Reshaping a nanobody against a DUF3168 protein

The target is a DUF3168 domain-containing protein from Rhodobacterales: MSYATSAALQMAIYDALQSDSAVSSVLSGHIYDALPSGSLPAIYALIGTEEARDRSDKTHSATLYLVTIRVISESAGFVGAKQAAGAICDAILGSNMVMTRGAISGCWFDRAYARSLKSGGREVSLRFRFHVDDRAITTV

The starting nanobody, numbered sequentially along its chain: QVQLVESGGGLVQAGGSLRLSCAASGFIFSYHTMYWYRQAPGKEREWVAAIMPTSGAAEYADSVKGRFTISRDNAKNTVYLQMNSLKPEDTAVYYCYVLKGRPYWGQGTQVTVSA

Structure prediction before any mutation:
């Protein structure tokens, strides 16, 4: 198992979301890999937690990544957050993401949940599965 | 209209330093990861470095780690590449790159490192 493709995957996901017109229409570019200092926008997406599991065989390095993307909205209803989450799903599942290292060989929706926040806002949390091959058996 | 303009290339002796700049326009610079690529004569274009907009997290190709530093100034819409301890193998045309719906490349700046 290799975690060497993790940063490349995060950049590819970020680029795919910022490049998508439907996502841009709903989020206005408010997509983060780390929360900015200061006040937050009324709606945004955060590329959040990641889990990595080995999928290597005898000749190829491969990793399964479980990546969470959170949509956070200050609105009292779920429609805005769910619209953004739907656009994110379409962008992730419909794009041909190119990585600086490694290659995505599979991408699937895993699960979602929606919840109310203590602040009075809403969260929709999406998790995707990425099967990533690293052709270079590291060290090449 | 997306435009990327590199500058700062030149001739330098091995062990020397150069700082490249890329001035960007025609898009919201602070939304996008910025990249440096390079292409040596007779070789394919290869990735060198990338910097994310919000976290400022930077990633490097193994061949340049510890010698090159990418940085950005969102107020000036400019990305930089500080290249230290230069080797003849670093000789290439260096390109600024952004993905915004489709790939956009600058015209490149020549870096030549003499032995």
């Amino acid at each position: 198992m290799s975690y060497a493709t993790s940063a490349a995957l995060q950049m590819a996901i970020y680029d795919a979301l910022q490049s998508d017109s439907a996502v841009s229409s709903v989020l206005s570019g408010h997509i983060y890999d780390a929360l900015p200092s200061g006040s937050l926008p009324a709606i945004y997406a955060l590329i959040g937690t990641e889990e990595a599991r080995d999928r290597s065989d005898k000749t190829h390095s491969a990793t399964l990544y479980l990546v969470t993307i959170r949509v956070i909205s200050e609105s009292a209803g779920f429609v805005g957050a769910k619209q953004a989450a739907g656009a994110i799903c379409d962008a992730i599942l419909g794009s041909n993401m190119v990585m600086t290292r490694g290659a995505i060989s599979g991408c699937w929706f895993d699960r979602a949940y929606a919840r109310s926040l203590k602040s009075g806002g809403r969260e929709v949390s999406l998790r995707f599965r990425f099967h990533v091959d690293d052709r270079a058996i590291t060290t090449v | 209209q997306v435009q990327l303009v590199e500058s700062g290339g030149g001739l330098v002796q091995a062990g020397g330093s150069l700082r490249l700049s890329c001035a960007a326009s025609g898009f919201i610079f602070s939304y996008h990861t910025m990249y440096w690529y390079r292409q040596a004569p007779g070789k394919e274009r290869e990735w060198v470095a990338a910097i994310m907009p919000t976290s400022g997290a930077a990633e490097y190709a193994d061949s340049v780690k510890g010698r090159f530093t990418i940085s950005r100034d969102n107020a000036k819409n400019t990305v930089y590449l500080q290249m230290n301890s230069l080797k003849p193998e670093d000789t290439a045309v260096y390109y600024c790159y952004v993905l915004k719906g489709r790939p956009y490349w600058g015209q490149g700046t020549q870096v030549t490192v003499s032995a």

All structures and outcomes here come from computer predictions, so real binding may differ.

Problem: Quick sanity check on Met52→Arg with Pro53→Met in the binder's CDR2: gain, loss, or wash?

Solution: A predicted loss. Arg52 forms a salt bridge with target Asp33 and still touches target Tyr14, but gives up methionine's contact with target Met11. Met53 loses proline's packing against Tyr14. The nanobody shifts, and its Tyr31 loses backbone hydrogen bonds to target Tyr14 and Gln18. Neither substitution can be blamed alone, and the starting design remains the incumbent.

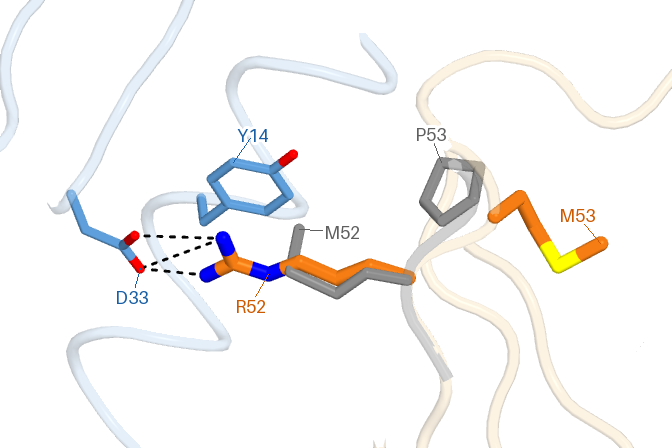
Met52→Arg and Pro53→Met near target Tyr14 and Asp33, with the old binder laid onto the new pose, old side chains gray, new ones orange and target residues blue. These views use one predicted model apiece and draw its polar contacts as dashes; some don't hold up in repeat predictions, and the text doesn't count them.

Problem: What do Thr33→Ile in CDR1 and Thr54→Val in CDR2 do to affinity for the target?

Solution: They raise predicted affinity greatly. Binder Thr33 hydrogen-bonds to target Asp15, whereas isoleucine packs against target Met11 and Tyr14. Val54 keeps threonine's contact with target Tyr32 and adds Pro36. Hydrophobic side chains probably suit these greasy neighbours better than hydroxyls do, though the credit is shared. Both substitutions carry forward.

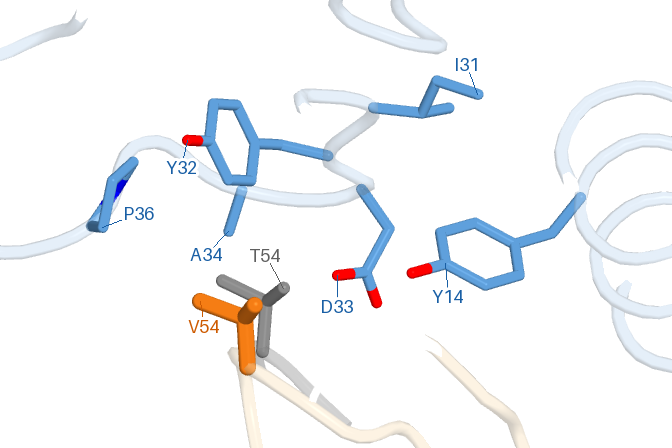
Thr54→Val with target Tyr14, Tyr32, Asp33 and Pro36.

Problem: How does the Met52→Lys variant in CDR2 stack up against the incumbent on binding?

Solution: Far behind it, by prediction. Met52 rests against target Tyr14 and Asp33, but the lysine variant cannot be placed reliably, leaving no new contacts to interpret. Both variants with a positive charge here fare worse, suggesting that the nearby aspartate does not make this a good site for one.

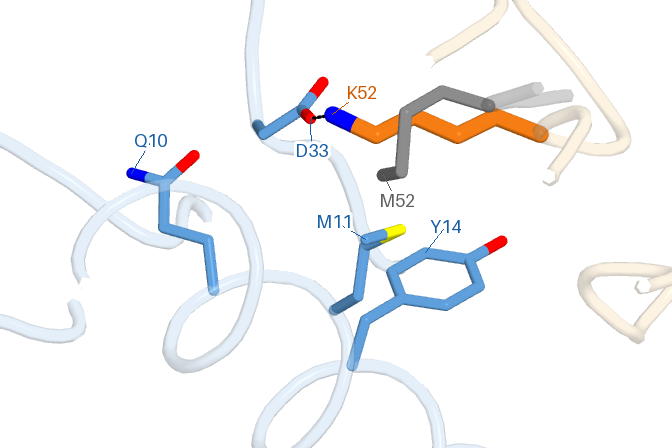
Met52→Lys with target Gln10, Met11, Tyr14 and Asp33.

Problem: Up, down, or flat: how does His32→Phe in CDR1 affect binding?

Solution: Flat, as modelled. Either ring lies against target Gln18, so histidine's polar nitrogens seem to contribute little. The incumbent keeps His32.

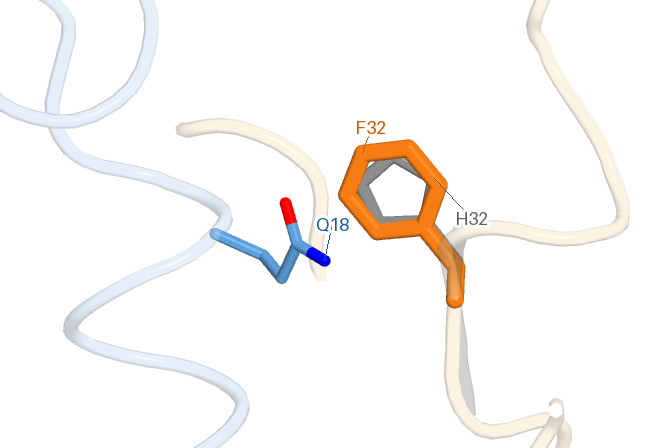
His32→Phe beside target Gln18.

Problem: A quick check on Tyr35→Trp in CDR1: gain, loss, or wash?

Solution: A large predicted loss. Like tyrosine, tryptophan hydrogen-bonds to target Asp15 and touches target Thr100. However, it no longer packs against Asp15, and binder Gly101 loses its backbone hydrogen bond to target Ser19. The larger ring may fit poorly, although these modest changes hardly explain so steep a drop.

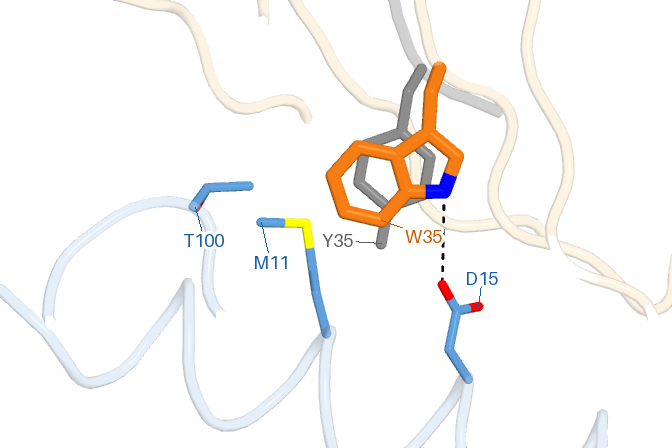
Tyr35→Trp with target Met11, Asp15 and Thr100.

Problem: Tell me what Ala50→Thr in CDR2 does to affinity for the target.

Solution: It lowers predicted affinity sharply. Both residues touch target Met11, so the contacts offer no explanation. Perhaps a branched, polar side chain is too much for a space that suits a methyl group.

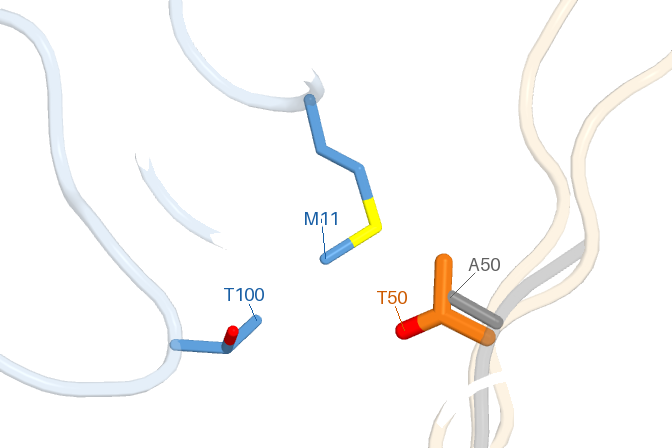
Ala50→Thr with target Met11 and Thr100.

Problem: How does the Ala57→Arg variant in CDR2 compare with the incumbent on binding?

Solution: It is predicted to come out ahead. Alanine makes no lasting contact with the target, while arginine reaches far enough to hydrogen-bond to target Gln10 and form a salt bridge with target Asp33. This probably adds polar contacts at the edge without sacrificing packing. Arg57 joins the incumbent.

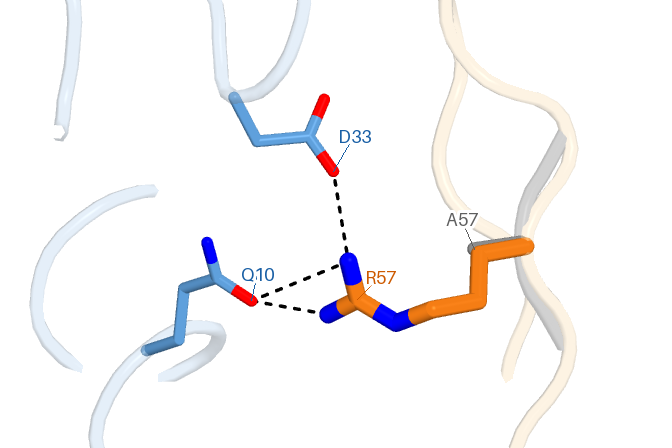
Ala57→Arg with target Gln10 and Asp33.

Problem: Answer with up, down, or flat: how does Val54→Trp in CDR2 affect binding?

Solution: Up, in the prediction. Tryptophan retains valine's contacts with target Tyr32 and Pro36, adds packing on target Tyr14, and hydrogen-bonds to Tyr14 and the backbone of target Ile31. The binder's backbone at positions 54 and 55 also bonds to target Asp33. A broad ring with a hydrogen-bond donor seems to suit this partly aromatic patch, even though binder Tyr31 lets go of target Ser28. Trp54 carries forward.

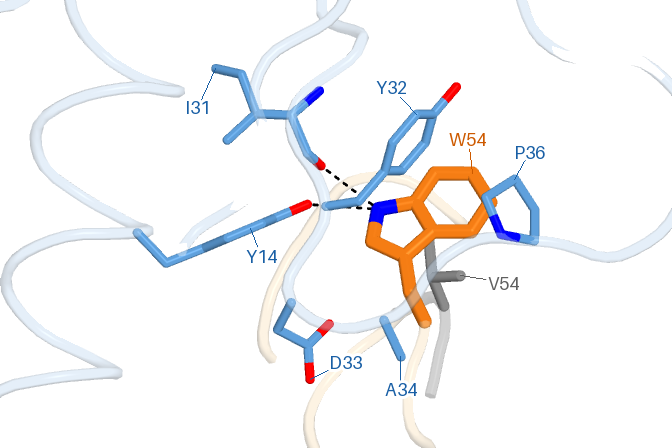
Val54→Trp with target Tyr14, Ile31, Tyr32, Asp33 and Pro36.

Problem: Is Tyr31→His in CDR1 a gain, a loss, or a wash?

Solution: A predicted wash. Histidine preserves the contact with target Gly29 and the hydrogen bonds to target Tyr14 and Gln18. Those bonds come from the binder's backbone, which probably explains the tolerance. A salt bridge between binder Asp62 and target Arg101 disappears without evident cost. Tyr31 stays.

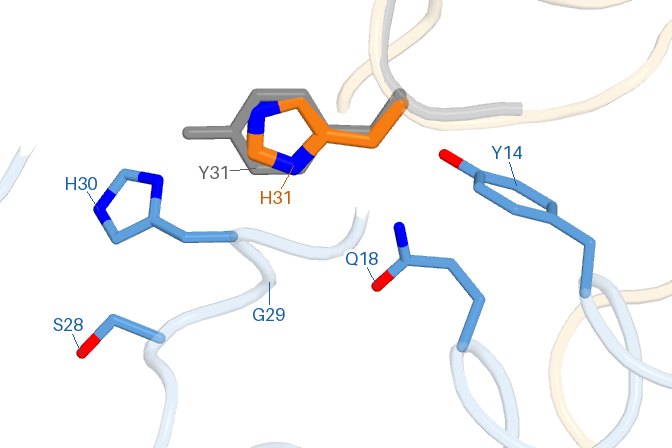
Tyr31→His with target Tyr14, Gln18, Ser28 and Gly29.

Problem: What do Pro53→Leu and Arg57→Glu, both in CDR2, do to affinity?

Solution: They lower it greatly, as modelled. Leu53 loses proline's contact with target Tyr14. Arg57 only grazes target Gln10 in the current incumbent, but glutamate puts a negative charge near target Asp33. Binder Met52 also comes away from Tyr14 and Asp33, and Trp54 loses its hydrogen bond to Tyr14. Loop distortion and repulsion are both plausible, and this variant cannot separate them.

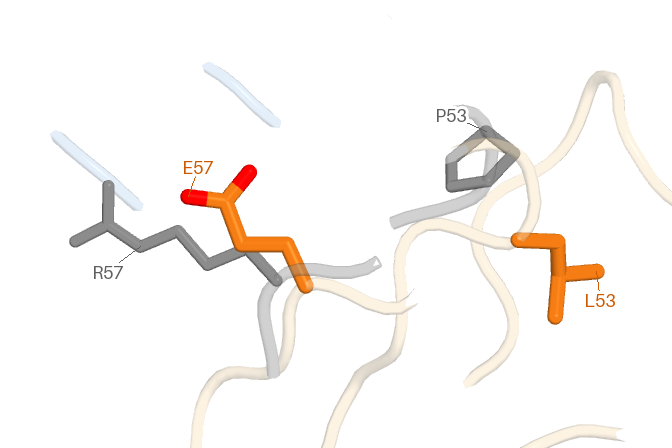
Pro53→Leu and Arg57→Glu, with the old binder laid onto the new pose and no target residue close enough to draw.

Problem: How does the variant with Tyr35→Arg in CDR1 and Trp54→Tyr in CDR2 stack up against the incumbent?

Solution: Far behind it on predicted binding. Arg35 turns the hydrogen bond to target Asp15 into a salt bridge but loses target Thr100. Tyr54 touches only target Tyr32, dropping tryptophan's other packing and its hydrogen bonds. The new charge pair apparently cannot make up for the lost surface, though each substitution's share is unknown.

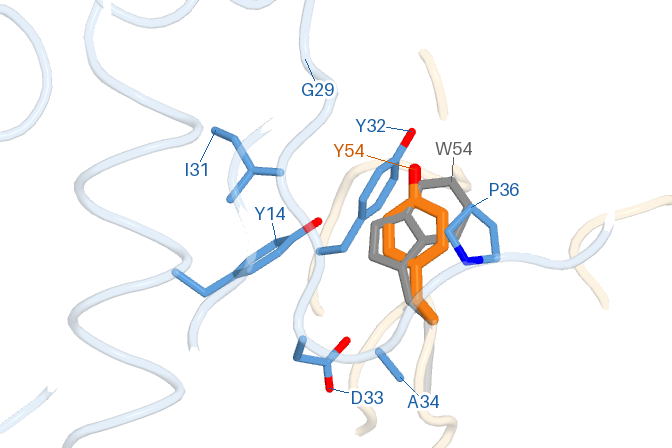
Trp54→Tyr with target Tyr14, Ile31, Tyr32, Asp33 and Pro36.

Problem: Up, down, or flat: what does Pro53→Arg in CDR2 do to binding?

Solution: Down, by a wide predicted margin. Arginine still touches target Tyr14 and adds a hydrogen bond to the backbone of target Gly29. Next door, however, binder Trp54 loses its hydrogen bonds to target Tyr14 and Ile31 and its packing on Pro36. Every variant replacing this proline fares worse, suggesting that its rigid ring holds the loop in shape.

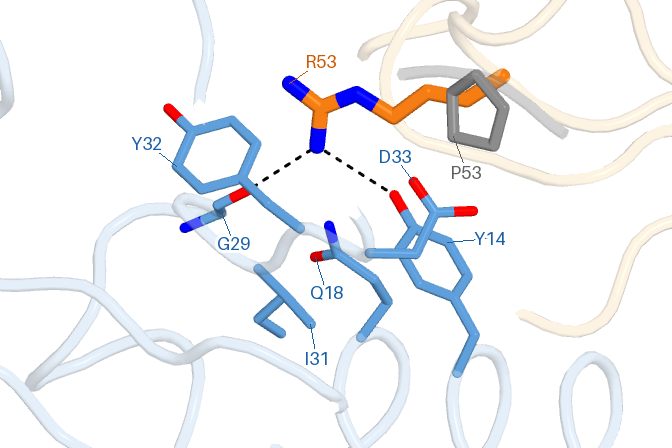
Pro53→Arg with target Tyr14, Gly29, Ile31 and Tyr32.

Problem: Quick sanity check on Gly101→Thr in CDR3: gain, loss, or wash?

Solution: A wash, by prediction. Glycine's backbone hydrogen-bonds to target Ser19, while threonine merely brushes that residue. The bond appears dispensable, and the incumbent is unchanged.

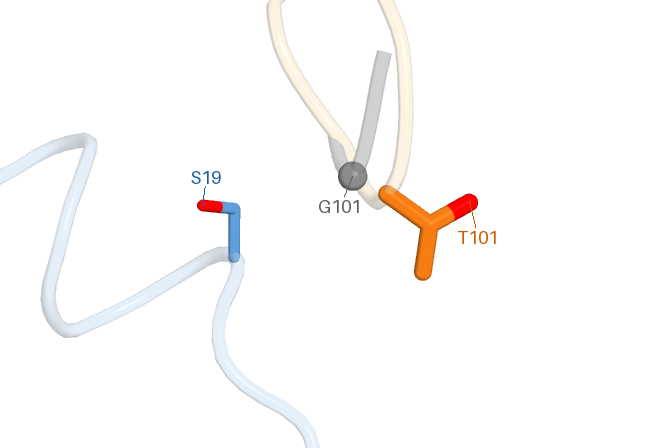
Gly101→Thr beside target Ser19.

Problem: Tell me what Leu99→Lys in CDR3 does to affinity for the target.

Solution: It leaves predicted affinity about the same. Lysine lies against target Asp15 as leucine does, with no salt bridge, so its charge seems to go unused. Leu99 stays.

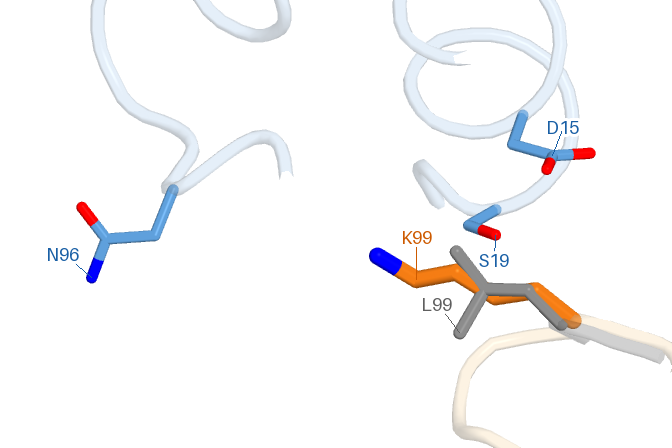
Leu99→Lys with target Asp15, Ser19 and Asn96.

Problem: How does the Trp54→Ile variant in CDR2 measure up to the incumbent on binding?

Solution: It is predicted to fall behind. Isoleucine keeps only the contact with target Tyr32, losing tryptophan's packing on Tyr14 and Pro36 and all its hydrogen bonds. Binder Tyr31 regains target Ser28 and binder Arg57 bonds to target Gln10 again, but these apparently do not compensate. Hydrophobicity alone seems unable to replace the indole, so Trp54 stays.

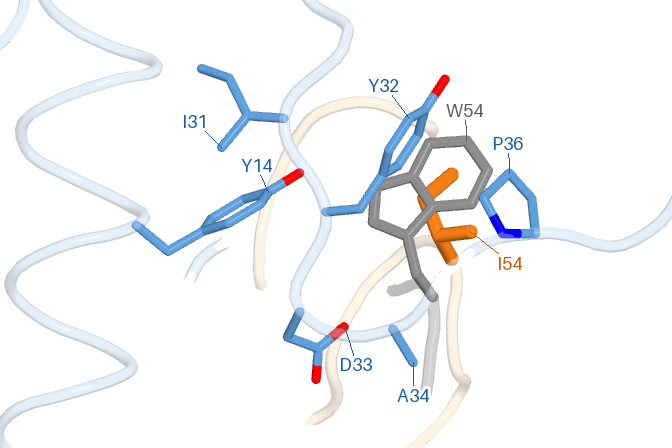
Trp54→Ile with target Tyr14, Ile31, Tyr32, Asp33 and Pro36.

The best design overall carries Thr33→Ile, Thr54→Trp (by way of valine) and Ala57→Arg. It is predicted to bind far better than the start, with a confidently modelled interface.

Its sequence: QVQLVESGGGLVQAGGSLRLSCAASGFIFSYHIMYWYRQAPGKEREWVAAIMPWSGRAEYADSVKGRFTISRDNAKNTVYLQMNSLKPEDTAVYYCYVLKGRPYWGQGTQVTVSA

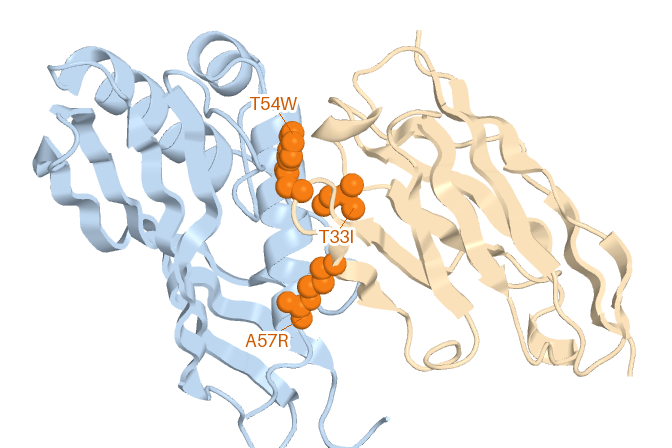
The whole final complex, with the target pale blue, the binder pale orange and side chains that differ from the start as orange spheres.

So what does this target want? The predictions favor a binder that covers the target's helical Met11, Tyr14 and Asp15 and the loop from Ile31 to Pro36. On the binder, that means tryptophan at 54 for packing and hydrogen bonds, proline at 53, methionine at 52, a small alanine at 50, and tyrosine at 35 facing target Asp15. Hydrophobic isoleucine at 33 looks suitable, though it is never tested alone. Arginine is favored at 57, but its contacts do not hold steady in the final model.

Binder positions 31, 32, 99 and 101 tolerate the substitutions tried without improving. The predictions argue against positive charge at 52, extra bulk at 35 or 50, replacing Pro53, shrinking Trp54 and, less certainly, negative charge near target Asp33. A new salt bridge is not expected to help when it comes at the expense of central packing.